Exploring a nanobody interface with a bacterial flavin reductase-like protein

Our target is a bacterial flavin reductase-like domain-containing protein, possibly just one domain of it: MLSETGTQFFGYYPGTVALVTAEHAGVRNVMAAGWHTALSAQPPMYGVLIGRERATHGLVAGSGTFGINFLPASHAKPIQGTGVLSLHDLPQKDKLTRLGLQTLPDAPLALADAYLYYRCRVIQTVPTGDHDLFVGEVLEVRHDPTFYDDRRLFTGEAAVYLGRSSYVKTTQGREIYLPESFD

Our starting nanobody is: EVQLLESGGGEVQPGGSLRLSCAASGFTLSDYAVSWYRQAPGKQREWVSTIYFTGFTAYAESVKGRFTISRDNAKNTLYLQMSSLRAEDTAVYYCAKPKDDGDEPDGPSDLYWGQGTLVTVKP

In silico complex, binder last:
């Protein structure tokens, strides 16, 4: 039974978390973003909302580029770490190294452990209260084929964020509904 | 202890200029994204401008081309140069520093705030 709740109830989780990577002026960073979405198929576009005072916001805005990375559920701890650790409080100012995250030699925004990676160019920034929506044109996609079947459907376990540092992983039980399922 | 102390407010005629300062202590200003906000009487506090640790700057649409954010790292001081001032710029101006730069997917960022400095643009 629905009951009246205040406007500051963020109960729209469960949801996936994207790891946003960025580099600008010789500094790199990674953060957890629960607020992200596909925006267009043609041209391919992806969006992420980043809080205006976050270190990664300045890296994305300054470079005009961001990476979107999805990691499997086995990486829930470093996923959470990217959201709670502050870049400026780290001794070497390198959050990736602190969390044991590596990038690819030929794609510095791609996390080596990601099963899906988008490289995005910022084409628009839309202010949305205390966040900005970065609208990205997708210029490069990489995926780990061991996480997808021959129909390119995801077969791994995704980390699903519930809020309050809590995660579950997706379970088996794929169902397919074709038009004849409704006869 | 984190402290932010704004100064430089005052009364000005339309079209005039003012420079606001925010003296920071208890942290290195250049390590953070630091911002100016303002609050007109009876209205919600609104974002004005941010300077990021890289030196990149961003502005609200309503102040672009008229306001310039800058910092002096040696003095640990944030500035807002305001020009072409209008009556709607009348507000208490605050500087703000995030408590951390992490991003939990829940809710708005926590900020440290200064006490504010009043800017009044006469009608």

At the site, target E53 is surrounded by binder A33, S35, Y37, P98 and L111. CDR1 meets target H88, CDR2 covers the target helix around H57, and CDR3 reaches from target S86 across to target Y161. Numbering runs sequentially along each chain, without an antibody scheme. Every structure and binding effect here is a computed estimate, untested by experiment. Each round mutates the incumbent, our best binder so far.

1. Under D106H+L111F, interaction with the target is predicted to be strongly disfavoured. Binder D106 only grazes target Y13, while binder L111 rests against target E53. Both become rings, which may be hard to accommodate, but the variant has no reliable pose to inspect.

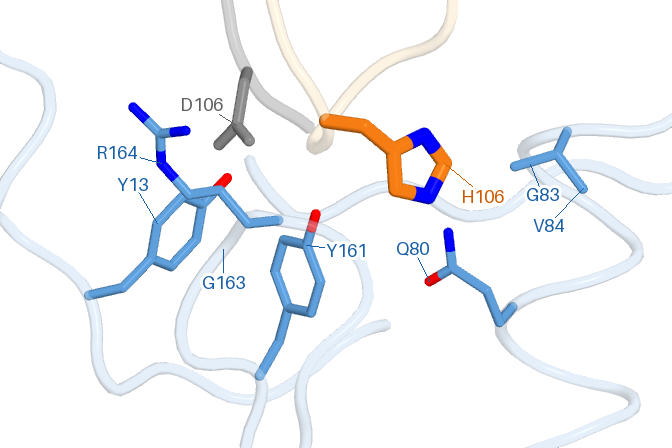
D106H laid onto the earlier pose near target Y13 and Y161, with the old side chain gray, the new one orange and target residues blue. In every panel, a dashed line is a polar contact in that particular model; the discussion ignores those that don't recur across predictions.

2. Relative to the incumbent, G102I+L111F weakens the predicted association. Binder G102 brushes target G83 and L85, and branched isoleucine would restrict the loop there. Again the pose is uncertain. L111F is shared with the previous round, making it a suspect, though an unproven one.

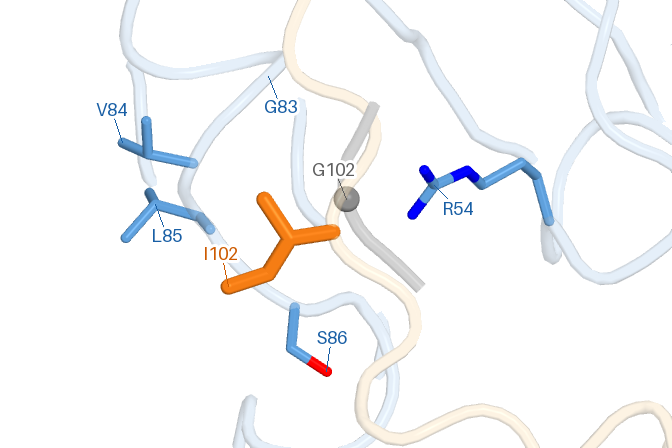
G102I beside target G83, V84 and L85.

3. What G102R+P105I does, basically, is boost predicted binding greatly. Where glycine hardly made contact, R102 lies against target V84 and S86 and hydrogen-bonds to the V84 backbone, while its own backbone bonds to target R54. Binder I105 gives up proline's backbone bond to target Y13, but keeps target Y161 and adds A32. Nearby, binder D101 gains a hydrogen bond to the target H88 backbone, and binder D103 to target N29 and T56. Binder D31 loses its salt bridge to target K93, and binder Y32 leaves target H88. A snugger CDR3 seems to outweigh those losses, and the pair carries forward.

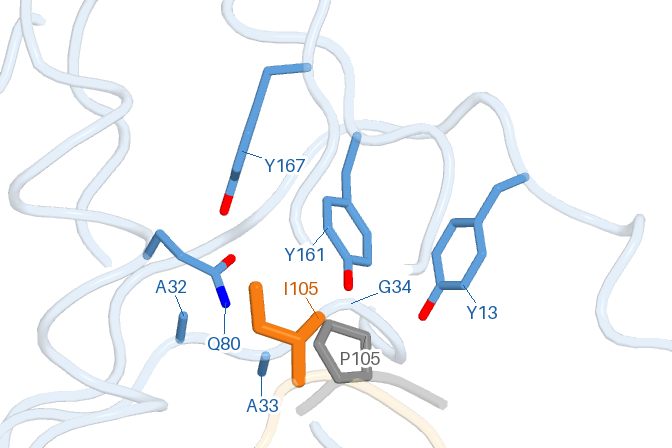
P105I among target Y13, A32 and Y161.

4. With F56V+D106F, modelled engagement of the target wanes sharply. In our new incumbent, F56 covers target A61 and G62, and D106 leans on target Y13 and Y161. Valine offers less surface, and phenylalanine removes a charge. Without a dependable pose, we cannot separate those costs.

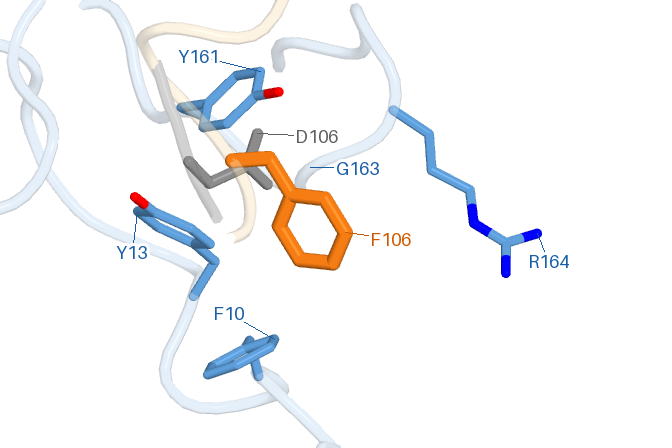
D106F near target Y13, Y161 and R164.

5. The T50K+D106Y variant is one to drop: it is expected to bind far worse. Binder T50 skims target R52 and E53, so lysine would bring a long, positive side chain near both charges. Tyrosine puts another ring in place of binder D106. The new contacts remain unresolved.

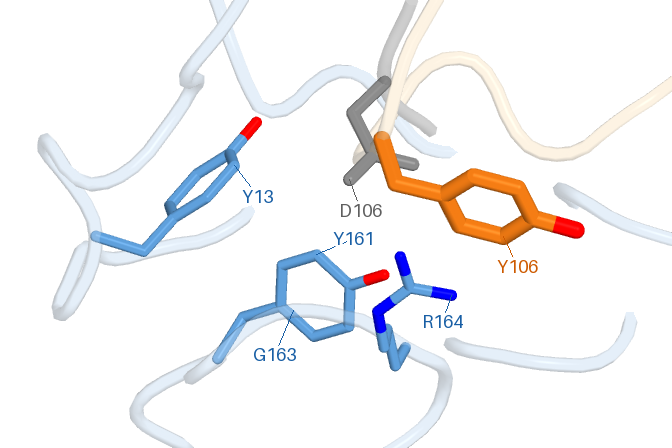
D106Y with target Y13, Y161 and G163.

6. Under F56V+D101N, the computed interaction is heavily disfavoured. Binder D101 hydrogen-bonds to target S86 and the backbone of L87 and H88. Asparagine has a similar shape, but loses the charge and swaps an acceptor for a donor, which could upset that network. However, binder F56 shrinks too, and no trustworthy pose emerges.

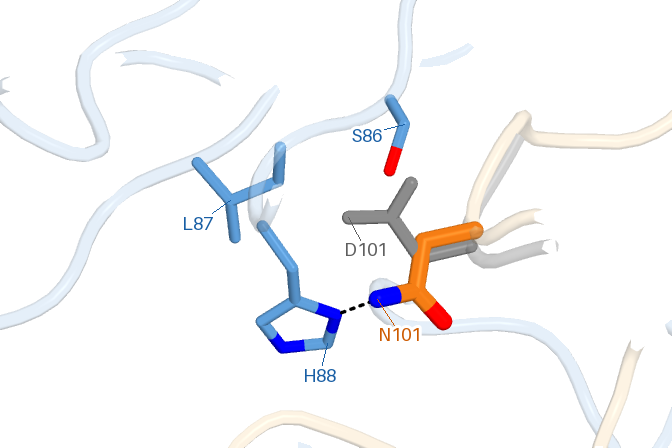
D101N alongside target S86, L87 and H88.

7. Relative to the incumbent, A33G+R102Y greatly weakens the modelled association. Glycine removes the methyl group beside target E53, and tyrosine replaces the flexible arginine that bonds to the target V84 backbone. Either could matter, but the variant cannot be placed with confidence.

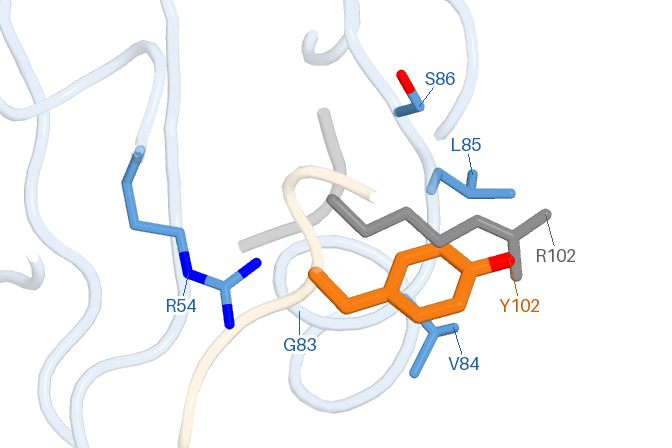
R102Y near target R54, V84 and S86.

8. What A33M+L111K does is cut predicted binding severely. Both original residues sit against target E53. You might expect lysine to pair with that acid, yet we get no convincing pose. Perhaps the space around it is too tight for longer side chains.

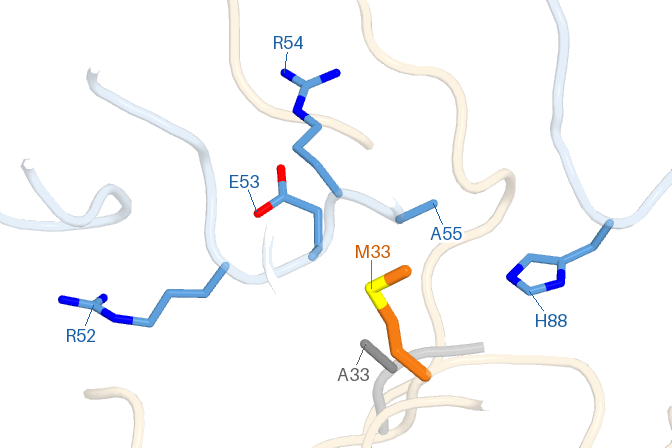
A33M beside target E53, A55 and H88.

9. With Y52H+D103N, predicted engagement falls steeply. Binder Y52 lies on target H57 and G58, hydrogen-bonding to H57 and the target R52 backbone; the shorter histidine may not span these. Binder D103 forms a salt bridge with target K95, which neutral asparagine cannot make. The variant's own arrangement is unclear.

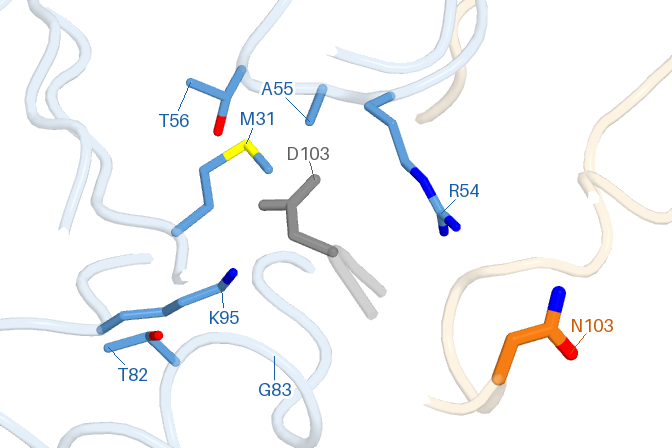
D103N laid onto the earlier pose, near target M31, T56 and K95.

10. The D31E+D103N variant is a drop, predicted to bind worse. Binder D31 touches target H88 and bonds to it through the backbone, whereas E31 scarcely reaches it. Binder N103 trades aspartate's links to target N29, M31, T56 and K95 for contact with target R54 and a backbone bond to G83. Binder D106 also leaves target Y161 and meets W35. The missing salt bridge plausibly contributes.

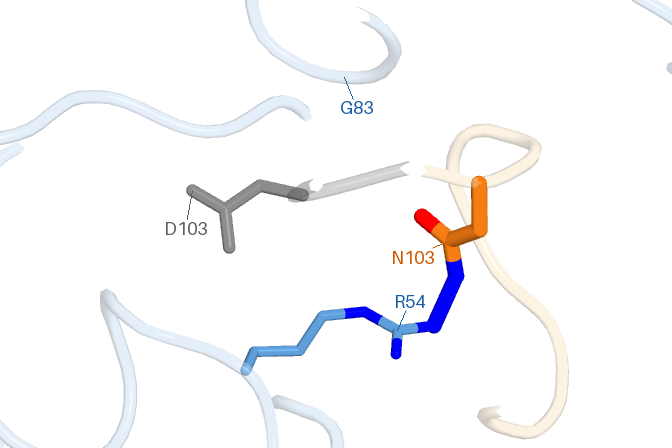
D103N near target R54 and G83, with the old binder laid onto the new pose.

11. Under T50N+F53M, interaction is predicted to be favoured. Binder N50 hydrogen-bonds to the target R52 backbone, where threonine made only slight contact. Binder M53 just brushes target A55 and L87, whereas phenylalanine pressed on both, plus V27 and H88. Binder S35 and Y37 also lose their bonds to target E53. The new bond may compensate, though the contacts don't fully explain the gain. This becomes the incumbent.

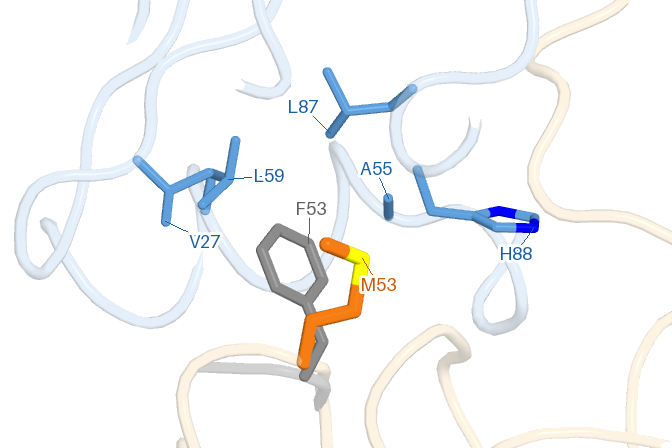
F53M among target V27, A55 and L87.

12. Relative to that incumbent, P98N+S109I weakens the computed association. Binder N98 keeps proline's contact with target E53, and I109 settles against target G51 and E53, where serine was marginal. CDR1 and binder Y37 even gain hydrogen bonds. But binder D101 lets go of target S86 and the L87 backbone, suggesting that this grip is worth more than the additions.

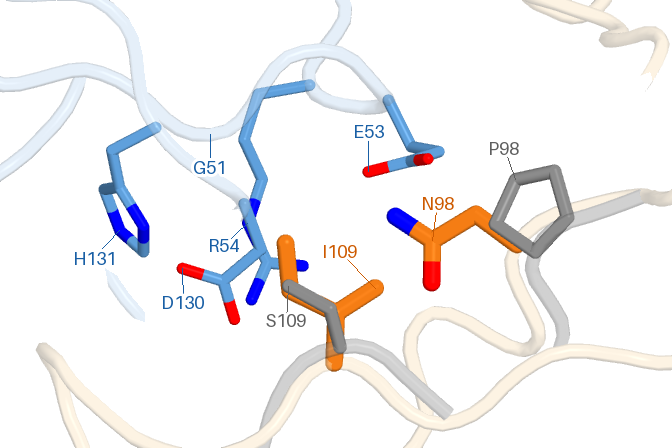
P98N+S109I around target G51, E53 and R54.

13. What R102L+D106H does is reduce expected binding drastically. Leucine loses arginine's bond to the target V84 backbone and hardly meets that residue. Histidine rests on target Y13 and W35, replacing aspartate's hydrogen bonds to target Y161 and the R164 backbone. Binder D101 and D103 lose bonds too. The added packing apparently cannot replace this polar network.

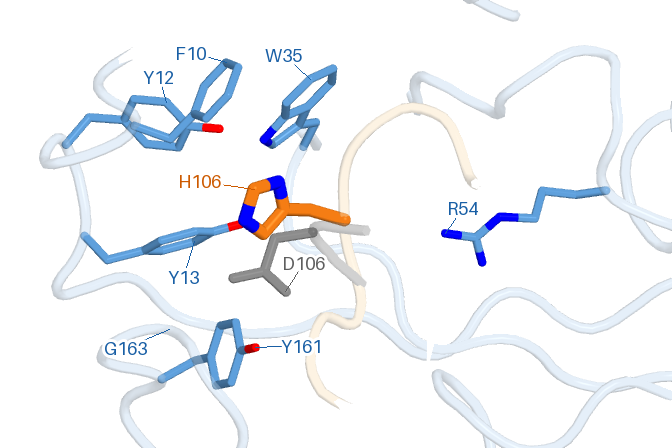
D106H near target Y13, W35 and Y161.

14. With T54N+I105P, computed engagement fades dramatically. Binder T54 nestles against target A25 and V27, and binder I105 against target A32 and Y161. These largely nonpolar patches may suit an amide and a rigid proline less well, although we lack a credible pose to check.

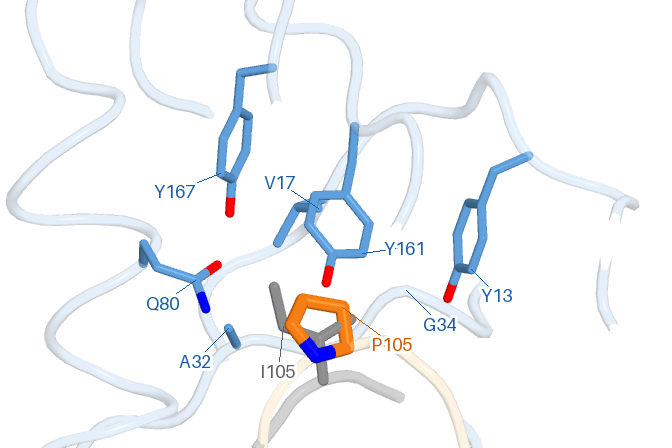
I105P beside target Y13, A32 and Y161.

15. The R102G+I105P variant is set aside, with weaker predicted binding. It undoes round 3. Glycine retains only a glancing contact with target V84, while proline still meets target A32 and Y161 and adds a backbone bond to target R54. The pose shifts, CDR1 gains bonds, and binder D101 loses target S86 and L87. So binder R102 and I105 together may help seat the whole loop.

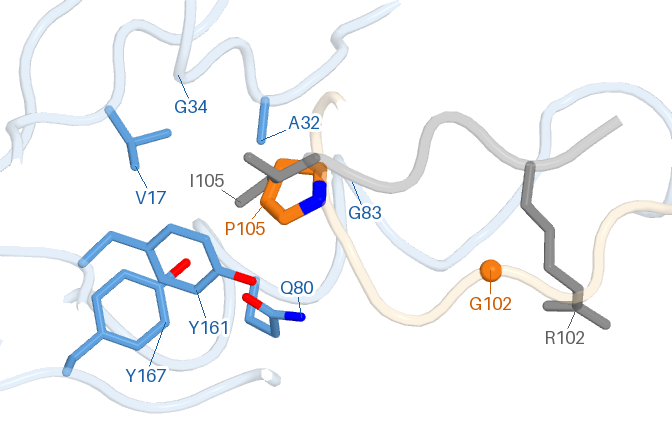
R102G+I105P with target A32, G83 and Y161.

16. Under D31L+N50R, the modelled interaction is strongly disfavoured. Leucine removes the acid next to target H88. Arginine replaces the small amide bonded to the target R52 backbone, possibly bringing both crowding and charge repulsion. With no settled pose, that remains an inference.

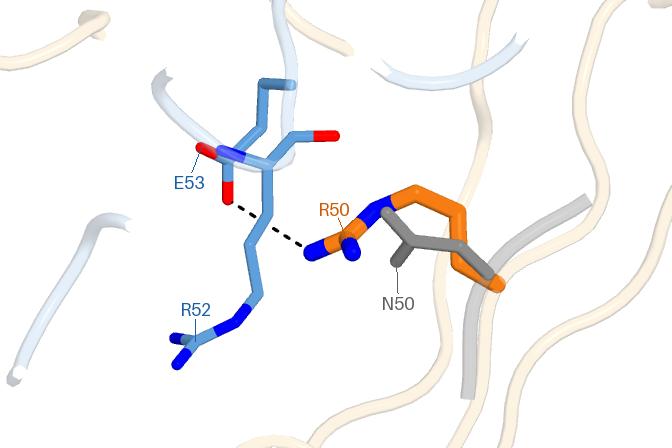
N50R next to target R52 and E53.

17. Relative to the incumbent, F56T+D106W greatly weakens the predicted association. Threonine preserves contact with target A61 and G62 and hydrogen-bonds to target H24. Tryptophan spreads over target Y13, G163 and R164, but aspartate's hydrogen bonds disappear, and binder L111 leaves target E53. Bulk again seems a poor substitute for that acid.

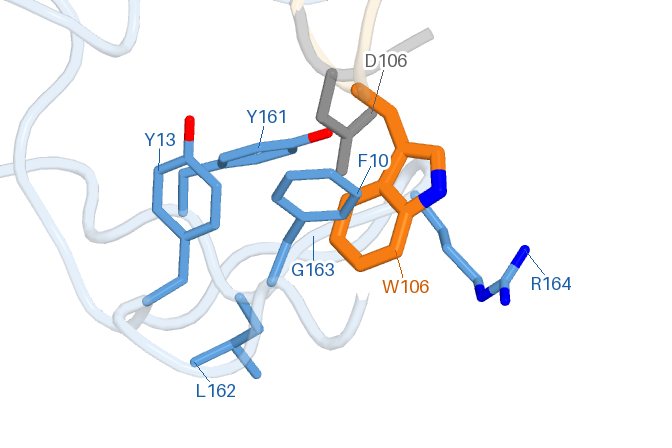
D106W among target Y13, G163 and R164.

The best design overall carries T50N+F53M+G102R+P105I, from rounds 3 and 11. It is predicted to bind far better than the start, with moderate confidence in the modelled interface.

Its sequence is: EVQLLESGGGEVQPGGSLRLSCAASGFTLSDYAVSWYRQAPGKQREWVSNIYMTGFTAYAESVKGRFTISRDNAKNTLYLQMSSLRAEDTAVYYCAKPKDDRDEIDGPSDLYWGQGTLVTVKP

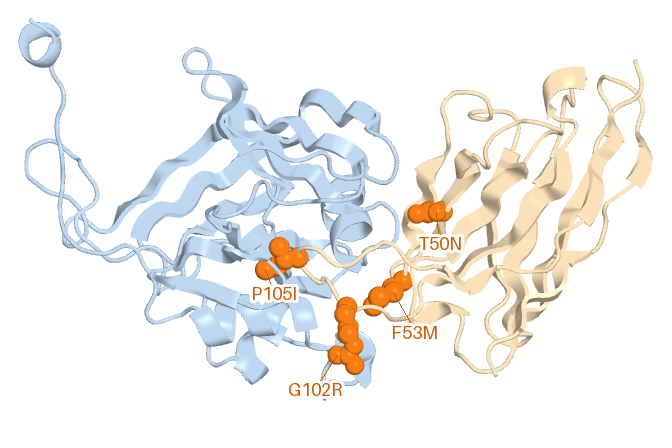
The whole final complex, with the target pale blue, the binder pale orange and side chains that differ from the start as orange spheres.

So what does this target want? Mutations always come in pairs here, so single-position preferences are inferences. The predictions favour a CDR3 that combines acids with close packing: D101 at target S86 through H88, D103 at target K95 and N29, and D106 at target Y161 and the R164 backbone. Between them, they favour a long hydrogen-bond donor, R102, at target V84, and a branched hydrophobe, I105, at target A32 and Y161.

In CDR2, they favour a small amide, N50, at the target R52 backbone, accompanied by M53, with binder T54 and the aromatics Y52 and F56 retained. Around target E53, they favour keeping the binder's nonpolar A33, P98 and L111. They argue against rings at binder position 106, neutralising D101 or D103, shrinking F56, and long positive side chains at position 50. Added contacts look unhelpful when they cost CDR3 its hydrogen bonds.